# Reading a minibinder interface with YjbR

The binder covers a mostly helical patch on the YjbR protein from Sphingobacteriaceae, where a helix at the start of the chain lies beside a stretch from much later in the sequence. Every structure and outcome here comes from a prediction model rather than a measurement, and real binding may differ.

Target sequence: MEADYSFFLHIIRSAVAELPECSEKPCHGTPGFYAGKKLFARLQEDGETLSVYTREKQQWMEKDPAVYFTNDHFRNYDYVLVKLPRVDPDELRILLVAGWKQRVGKKALNAYERRD

Starting binder, 94 residues: SELIKELKNKKDPGRFYIGWAIRFLKLIEKKGLEKAIEETVKFFKGMDVKEFESFVKHMEEVLEELKKEGKAPKEVEELQKALRELLKEFKKAQ

Each mutant is made from, and compared with, the best binder so far, called the template. Edits always refer to binder residues.

## 1. Pro13→Phe/Arg15→Tyr

The model says Pro13→Phe/Arg15→Tyr leaves binding about the same. The edits put aromatic rings in a loop and in helix 2, respectively. Neither the start nor the mutant is placed reliably on the target, so contacts cannot be compared. The start remains the template.

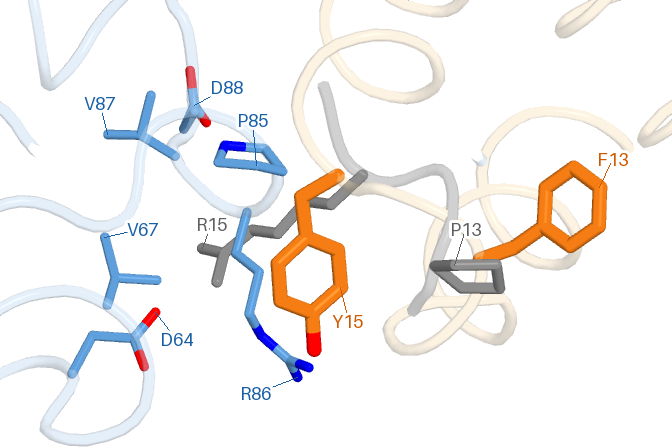
Pro13→Phe/Arg15→Tyr near target Pro85 through Asp88, with old side chains gray, new ones orange and target residues blue. Throughout, dashed lines are the polar contacts of just the one model drawn; a bond that most other predictions lack is treated as absent in the text.

## 2. Arg23→Asn/Glu51→Met

When Arg23→Asn/Glu51→Met is introduced, the predicted complex is weaker. Helices 2 and 4 each lose a charge, but the binder's placement is still uncertain, and neither edit can be singled out. Both are dropped.

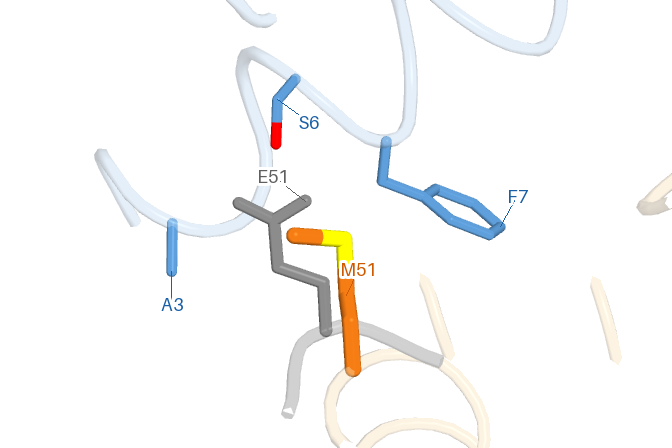
Glu51→Met near target Ala3, Ser6 and Phe7.

## 3. Arg23→Glu

Here is what Arg23→Glu does to this binder: it lowers predicted affinity. The charge reversal on helix 2 may be responsible, though there are no trustworthy contacts to show how. Arginine stays.

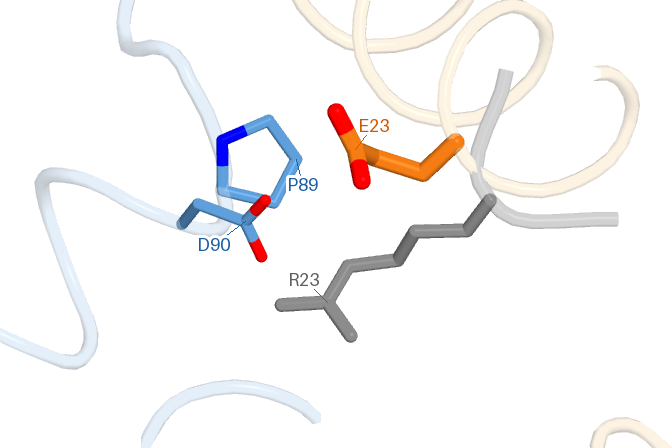
Arg23→Glu near target Pro89 and Asp90.

## 4. Arg15→Tyr/Glu51→Ser

The short version for Arg15→Tyr/Glu51→Ser: better binding is expected. The binder now docks convincingly, with Tyr15 against target Arg86 and Ser51 against target Ala3. Tyrosine offers arginine a flat surface, and serine may fit where glutamate is too long. Neither edit is tested alone, and both enter the template.

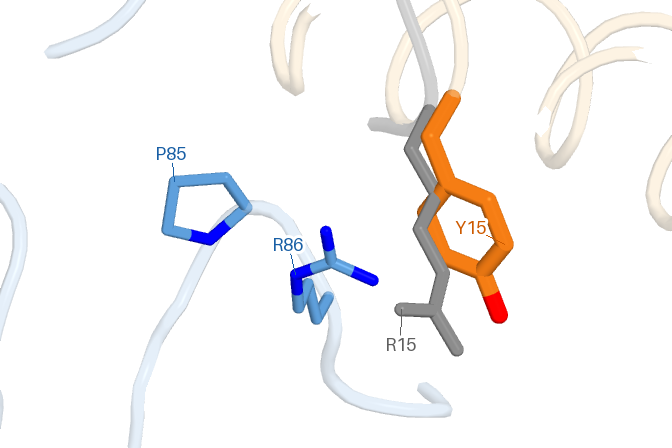
Arg15→Tyr near target Pro85 and Arg86, with the old binder overlaid on the new pose.

## 5. Met47→Ser/Ser51→Phe

Consider Met47→Ser/Ser51→Phe. Relative to the template, predicted affinity falls sharply. The template's loop residue Met47 rests on target Phe7, and its Ser51 on target Ala3, whereas the mutant has no dependable placement. Lost hydrophobic contact, crowding by the new ring, or both could explain this. Neither edit is kept.

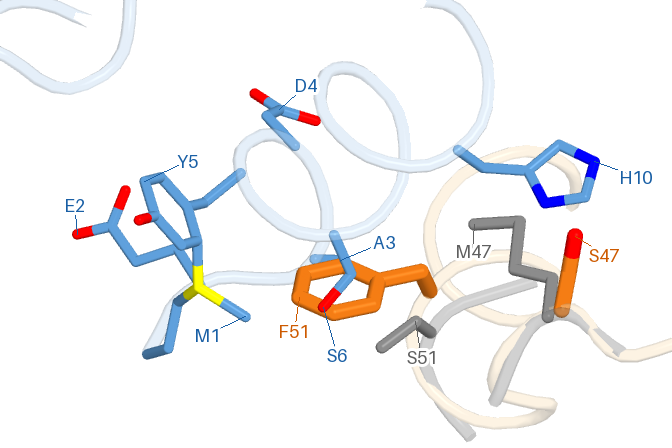
Met47→Ser/Ser51→Phe near target Ala3, Ser6 and His10, with the mutant overlaid on the earlier pose.

## 6. Arg23→Phe/Ser54→Val

For Arg23→Phe/Ser54→Val, the prediction is a large regression from the template. Beforehand, binder Arg23 lies against target Pro89, and Ser54 on helix 4 just grazes target Ala3. With both made hydrophobic, the docking becomes uncertain and the cause is unresolved. The template stands.

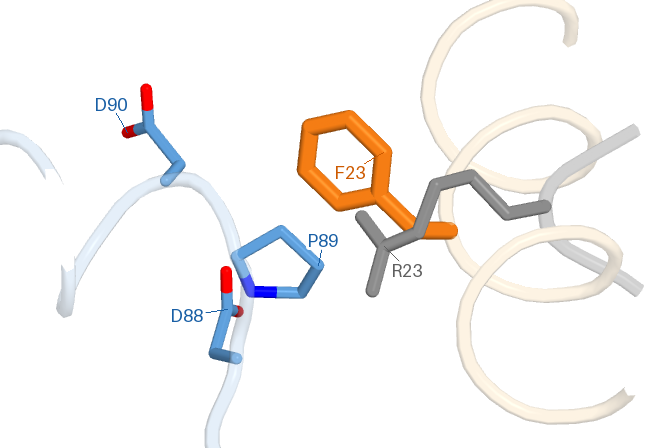
Arg23→Phe near target Asp88, Pro89 and Asp90.

## 7. Phe43→Ser/Phe44→Thr

The model says Phe43→Ser/Phe44→Thr weakens the interface. On binder helix 3, Phe43 covers target Ile11 and Ser14, while Phe44 covers target Phe7 and His10. Small polar side chains probably cannot replace that broad nonpolar surface, and the mutant cannot be positioned with confidence. Both rings stay.

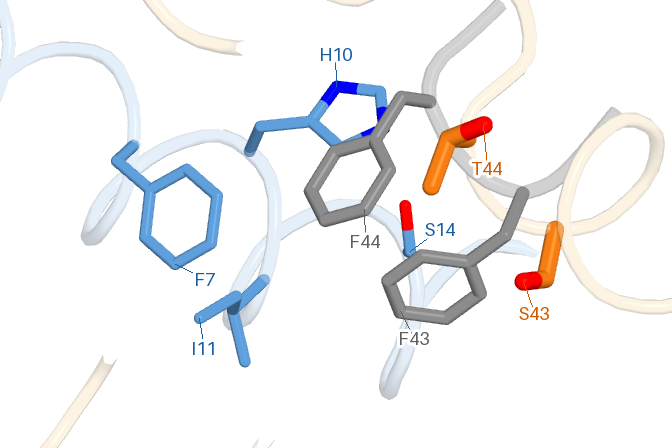
Phe43→Ser/Phe44→Thr near target Phe7, His10, Ile11 and Ser14.

## 8. Phe16→Leu/Ser54→Asn

When Phe16→Leu/Ser54→Asn is introduced, the modelled complex is tighter. Leu16, on binder helix 2, keeps the ring's contacts with target Phe7, Phe8 and Pro85 and also reaches Pro89. The binder backbone at positions 15 and 16 now hydrogen-bonds to that of target Pro85, perhaps because leucine allows a closer approach. Binder Asn54 settles against target Ala3 and hydrogen-bonds to Asp4. Either edit could drive the gain, and both are carried forward.

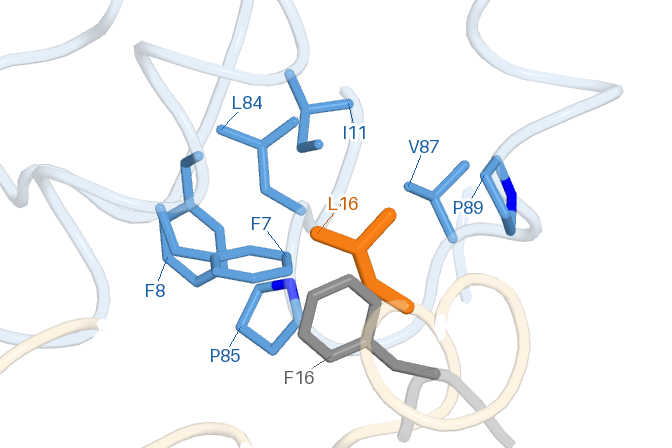
Phe16→Leu near target Phe7, Phe8, Pro85 and Pro89, with the old binder overlaid on the new pose.

## 9. Tyr17→Asn

Here is what Tyr17→Asn does: it lowers computed affinity. From binder helix 2, tyrosine touches target Phe7 and hydrogen-bonds to Asp4. The shorter asparagine still touches Phe7 but bonds to the backbone of target Leu84 instead. The pose shifts, and binder Tyr15 loses its contacts, which new ones between the nearby binder residues and target Arg86 apparently do not offset. Tyrosine stays.

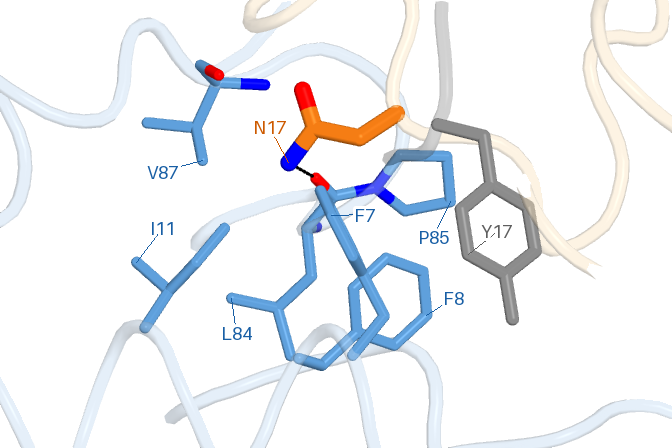
Tyr17→Asn near target Phe7 and Leu84, with the old binder overlaid on the new pose.

## 10. Met47→Leu

The short version for Met47→Leu: much better predicted binding. In the binder loop, leucine retains methionine's contacts with target Phe7 and His10 and adds Ser6. Its branched, less flexible side chain may fit this helical face more snugly, although the contacts alone hardly explain so large a gain. Leu47 joins the template.

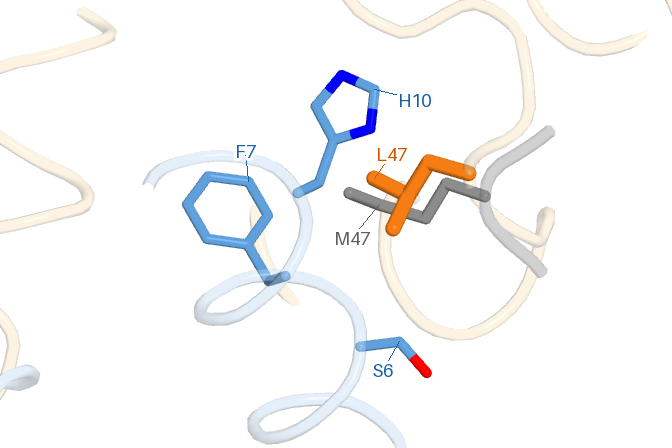
Met47→Leu near target Ser6, Phe7 and His10.

## 11. Asn54→Tyr

Consider Asn54→Tyr. Relative to the template, expected affinity is lowered. Tyrosine lies against target Ala3 and Asp4 but lacks asparagine's hydrogen bond to Asp4. That carboxylate seems better served by a well-placed donor than by a ring's surface, so asparagine stays.

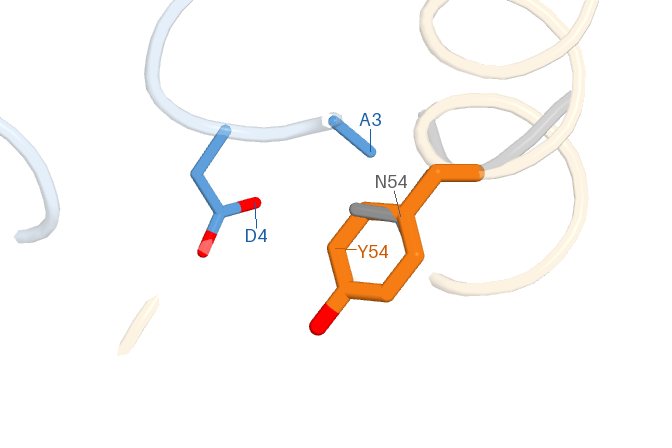
Asn54→Tyr near target Ala3 and Asp4.

## 12. Phe43→Glu

For Phe43→Glu, the computed result is a steep regression. The backbone hydrogen bond to target His10 survives, and glutamate forms a salt bridge with target Arg93, but the packing against target Ile11 and Ser14 disappears. A charge pair, which competes with water, apparently cannot repay that loss. The edit is dropped.

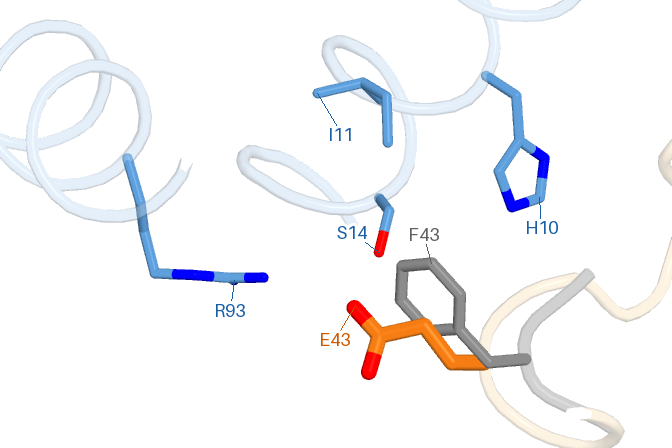
Phe43→Glu near target His10, Ile11, Ser14 and Arg93.

## 13. Leu16→Ile

The model says Leu16→Ile leaves the interface about as strong. Isoleucine keeps leucine's partners and adds target Ile11 and Val87, while binder Trp20 loses touch with target Phe7. The site seems to accept either isomer, and the template keeps leucine.

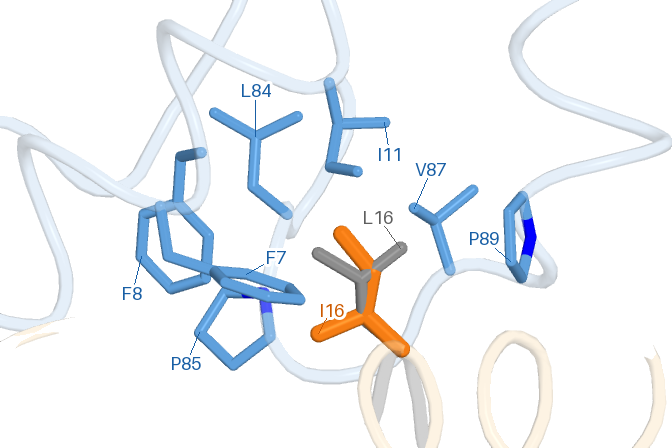
Leu16→Ile near target Phe7, Phe8, Ile11, Pro85 and Val87.

## 14. Leu16→Phe/Asn54→Tyr

When Leu16→Phe/Asn54→Tyr is introduced, the predicted complex is far weaker. Position 16 loses target Pro89, position 54 loses its hydrogen bond to target Asp4, and binder Tyr15 and Ser51 lose theirs to the target backbone. Asn54→Tyr alone costs less, which suggests that phenylalanine adds a penalty, at least in this pairing. Neither is kept.

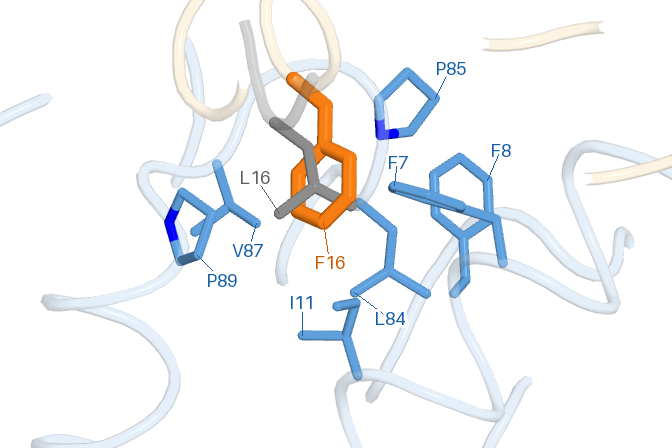
Leu16→Phe near target Phe7, Phe8, Pro85 and Pro89.

## 15. Tyr17→Met

Here is what Tyr17→Met does: it reduces modelled affinity. Methionine preserves the contact with target Phe7 but has no hydroxyl to donate a hydrogen bond to target Asp4. As with asparagine, losing that bond is a plausible cause. The template is unchanged.

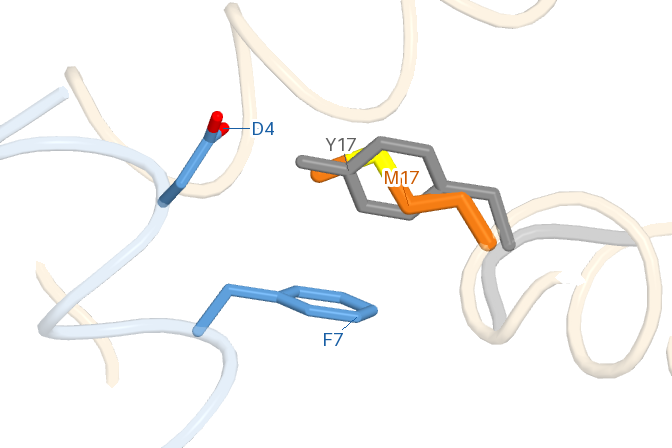
Tyr17→Met near target Asp4 and Phe7.

## 16. Gly19→Val

The short version for Gly19→Val: worse binding is expected. Glycine on binder helix 2 only brushes target Pro89, whereas valine rests against it. However, binder Tyr15 loses its backbone bond to target Pro85 and its contact with Asp88, and binder Tyr17 leaves target Phe7. The added bulk may prop the helix away, and glycine stays.

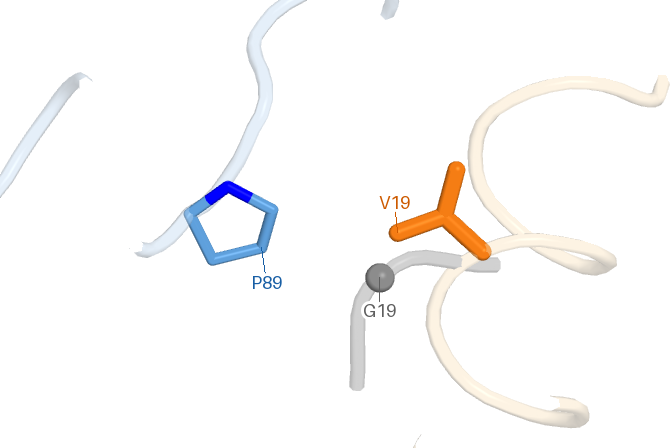
Gly19→Val near target Pro89.

## 17. Trp20→Met

Consider Trp20→Met. Relative to the template, predicted affinity is raised. Both side chains reach from binder helix 2 to target Phe7, Ile11 and Pro89, but binder Leu16 now gains a backbone hydrogen bond with target Val87. The slimmer methionine may let the backbones settle together. Met20 is carried forward.

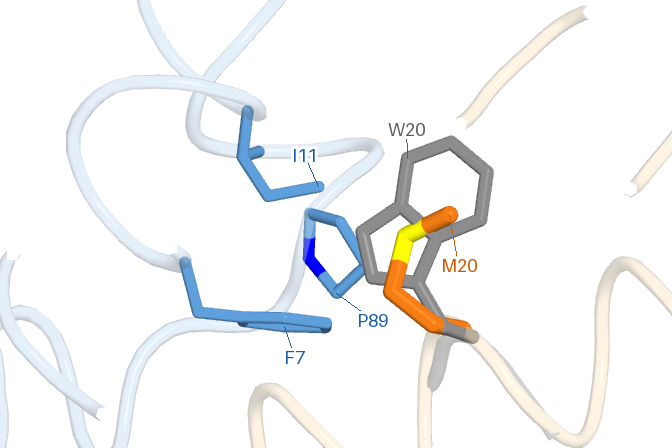
Trp20→Met near target Phe7, Ile11 and Pro89.

## 18. Ser51→Ala

For Ser51→Ala, the prediction is essentially no change from the template. Serine touches target Ala3 and hydrogen-bonds to its backbone, while alanine only skims target Ser6 and Phe7. That bond appears dispensable, and small size may matter more here. Serine is retained.

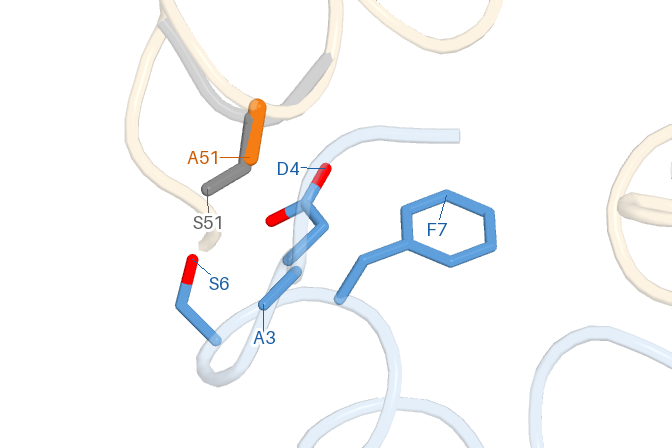
Ser51→Ala near target Ala3, Ser6 and Phe7.

## 19. Tyr17→Ile

The model says Tyr17→Ile weakens the interface. Isoleucine still meets target Phe7, but the hydrogen bond to target Asp4 is again missing, and binder Leu16 loses its packing against target Pro85. Hydrophobic contact alone seems insufficient here, so tyrosine stays.

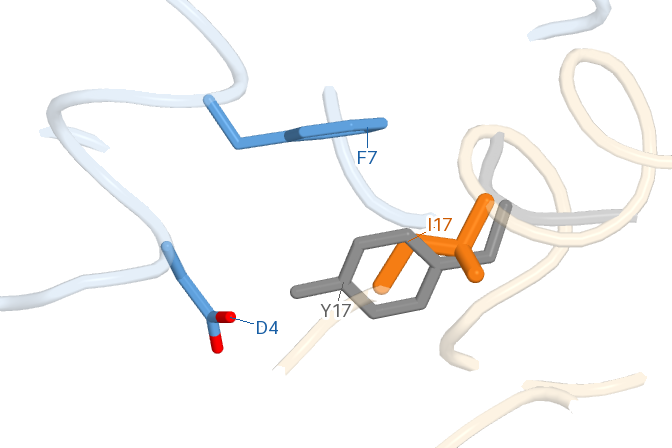
Tyr17→Ile near target Asp4 and Phe7.

## What this target wants from a binder

The best design overall is mutant 17, which is predicted to bind far better than the start and has a confidently modelled interface. It carries Arg15→Tyr/Phe16→Leu/Trp20→Met/Met47→Leu/Glu51→Ser/Ser54→Asn.

Its sequence: SELIKELKNKKDPGYLYIGMAIRFLKLIEKKGLEKAIEETVKFFKGLDVKSFENFVKHMEEVLEELKKEGKAPKEVEELQKALRELLKEFKKAQ

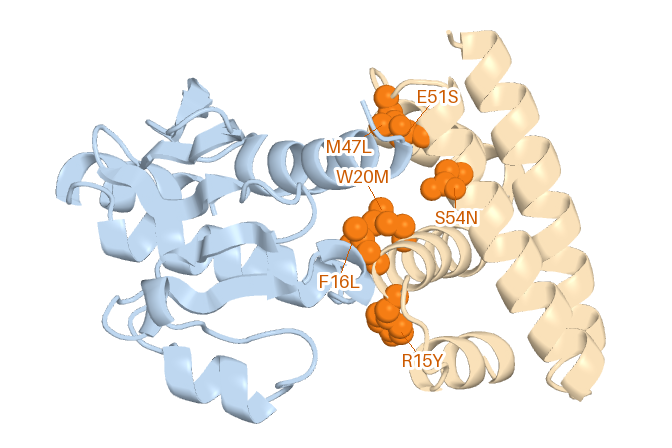
The whole final complex, with the target pale blue, the binder pale orange and side chains that differ from the start as orange spheres.

The predictions favor a fitted hydrophobic surface over target Phe7, Phe8, His10, Ile11 and Pro89. The binder supplies it with leucine or isoleucine at 16, methionine at 20, phenylalanines at 43 and 44, and leucine at 47.

Around that core, they favor hydrogen-bond donors that reach target Asp4, namely binder Tyr17 and Asn54. Binder Tyr15 lies against target Arg86 and Asp88, and the backbone at 15 and 16 bonds to the target's around Pro85 and Val87. Small residues suit two other binder positions: glycine at 19, and serine or alanine at 51.

The predictions disfavor extra bulk at 19, rings at 16 and 54 together, losing either hydrogen bond to target Asp4, and trading the packing of binder Phe43 for a salt bridge. Judge each new contact by what it displaces.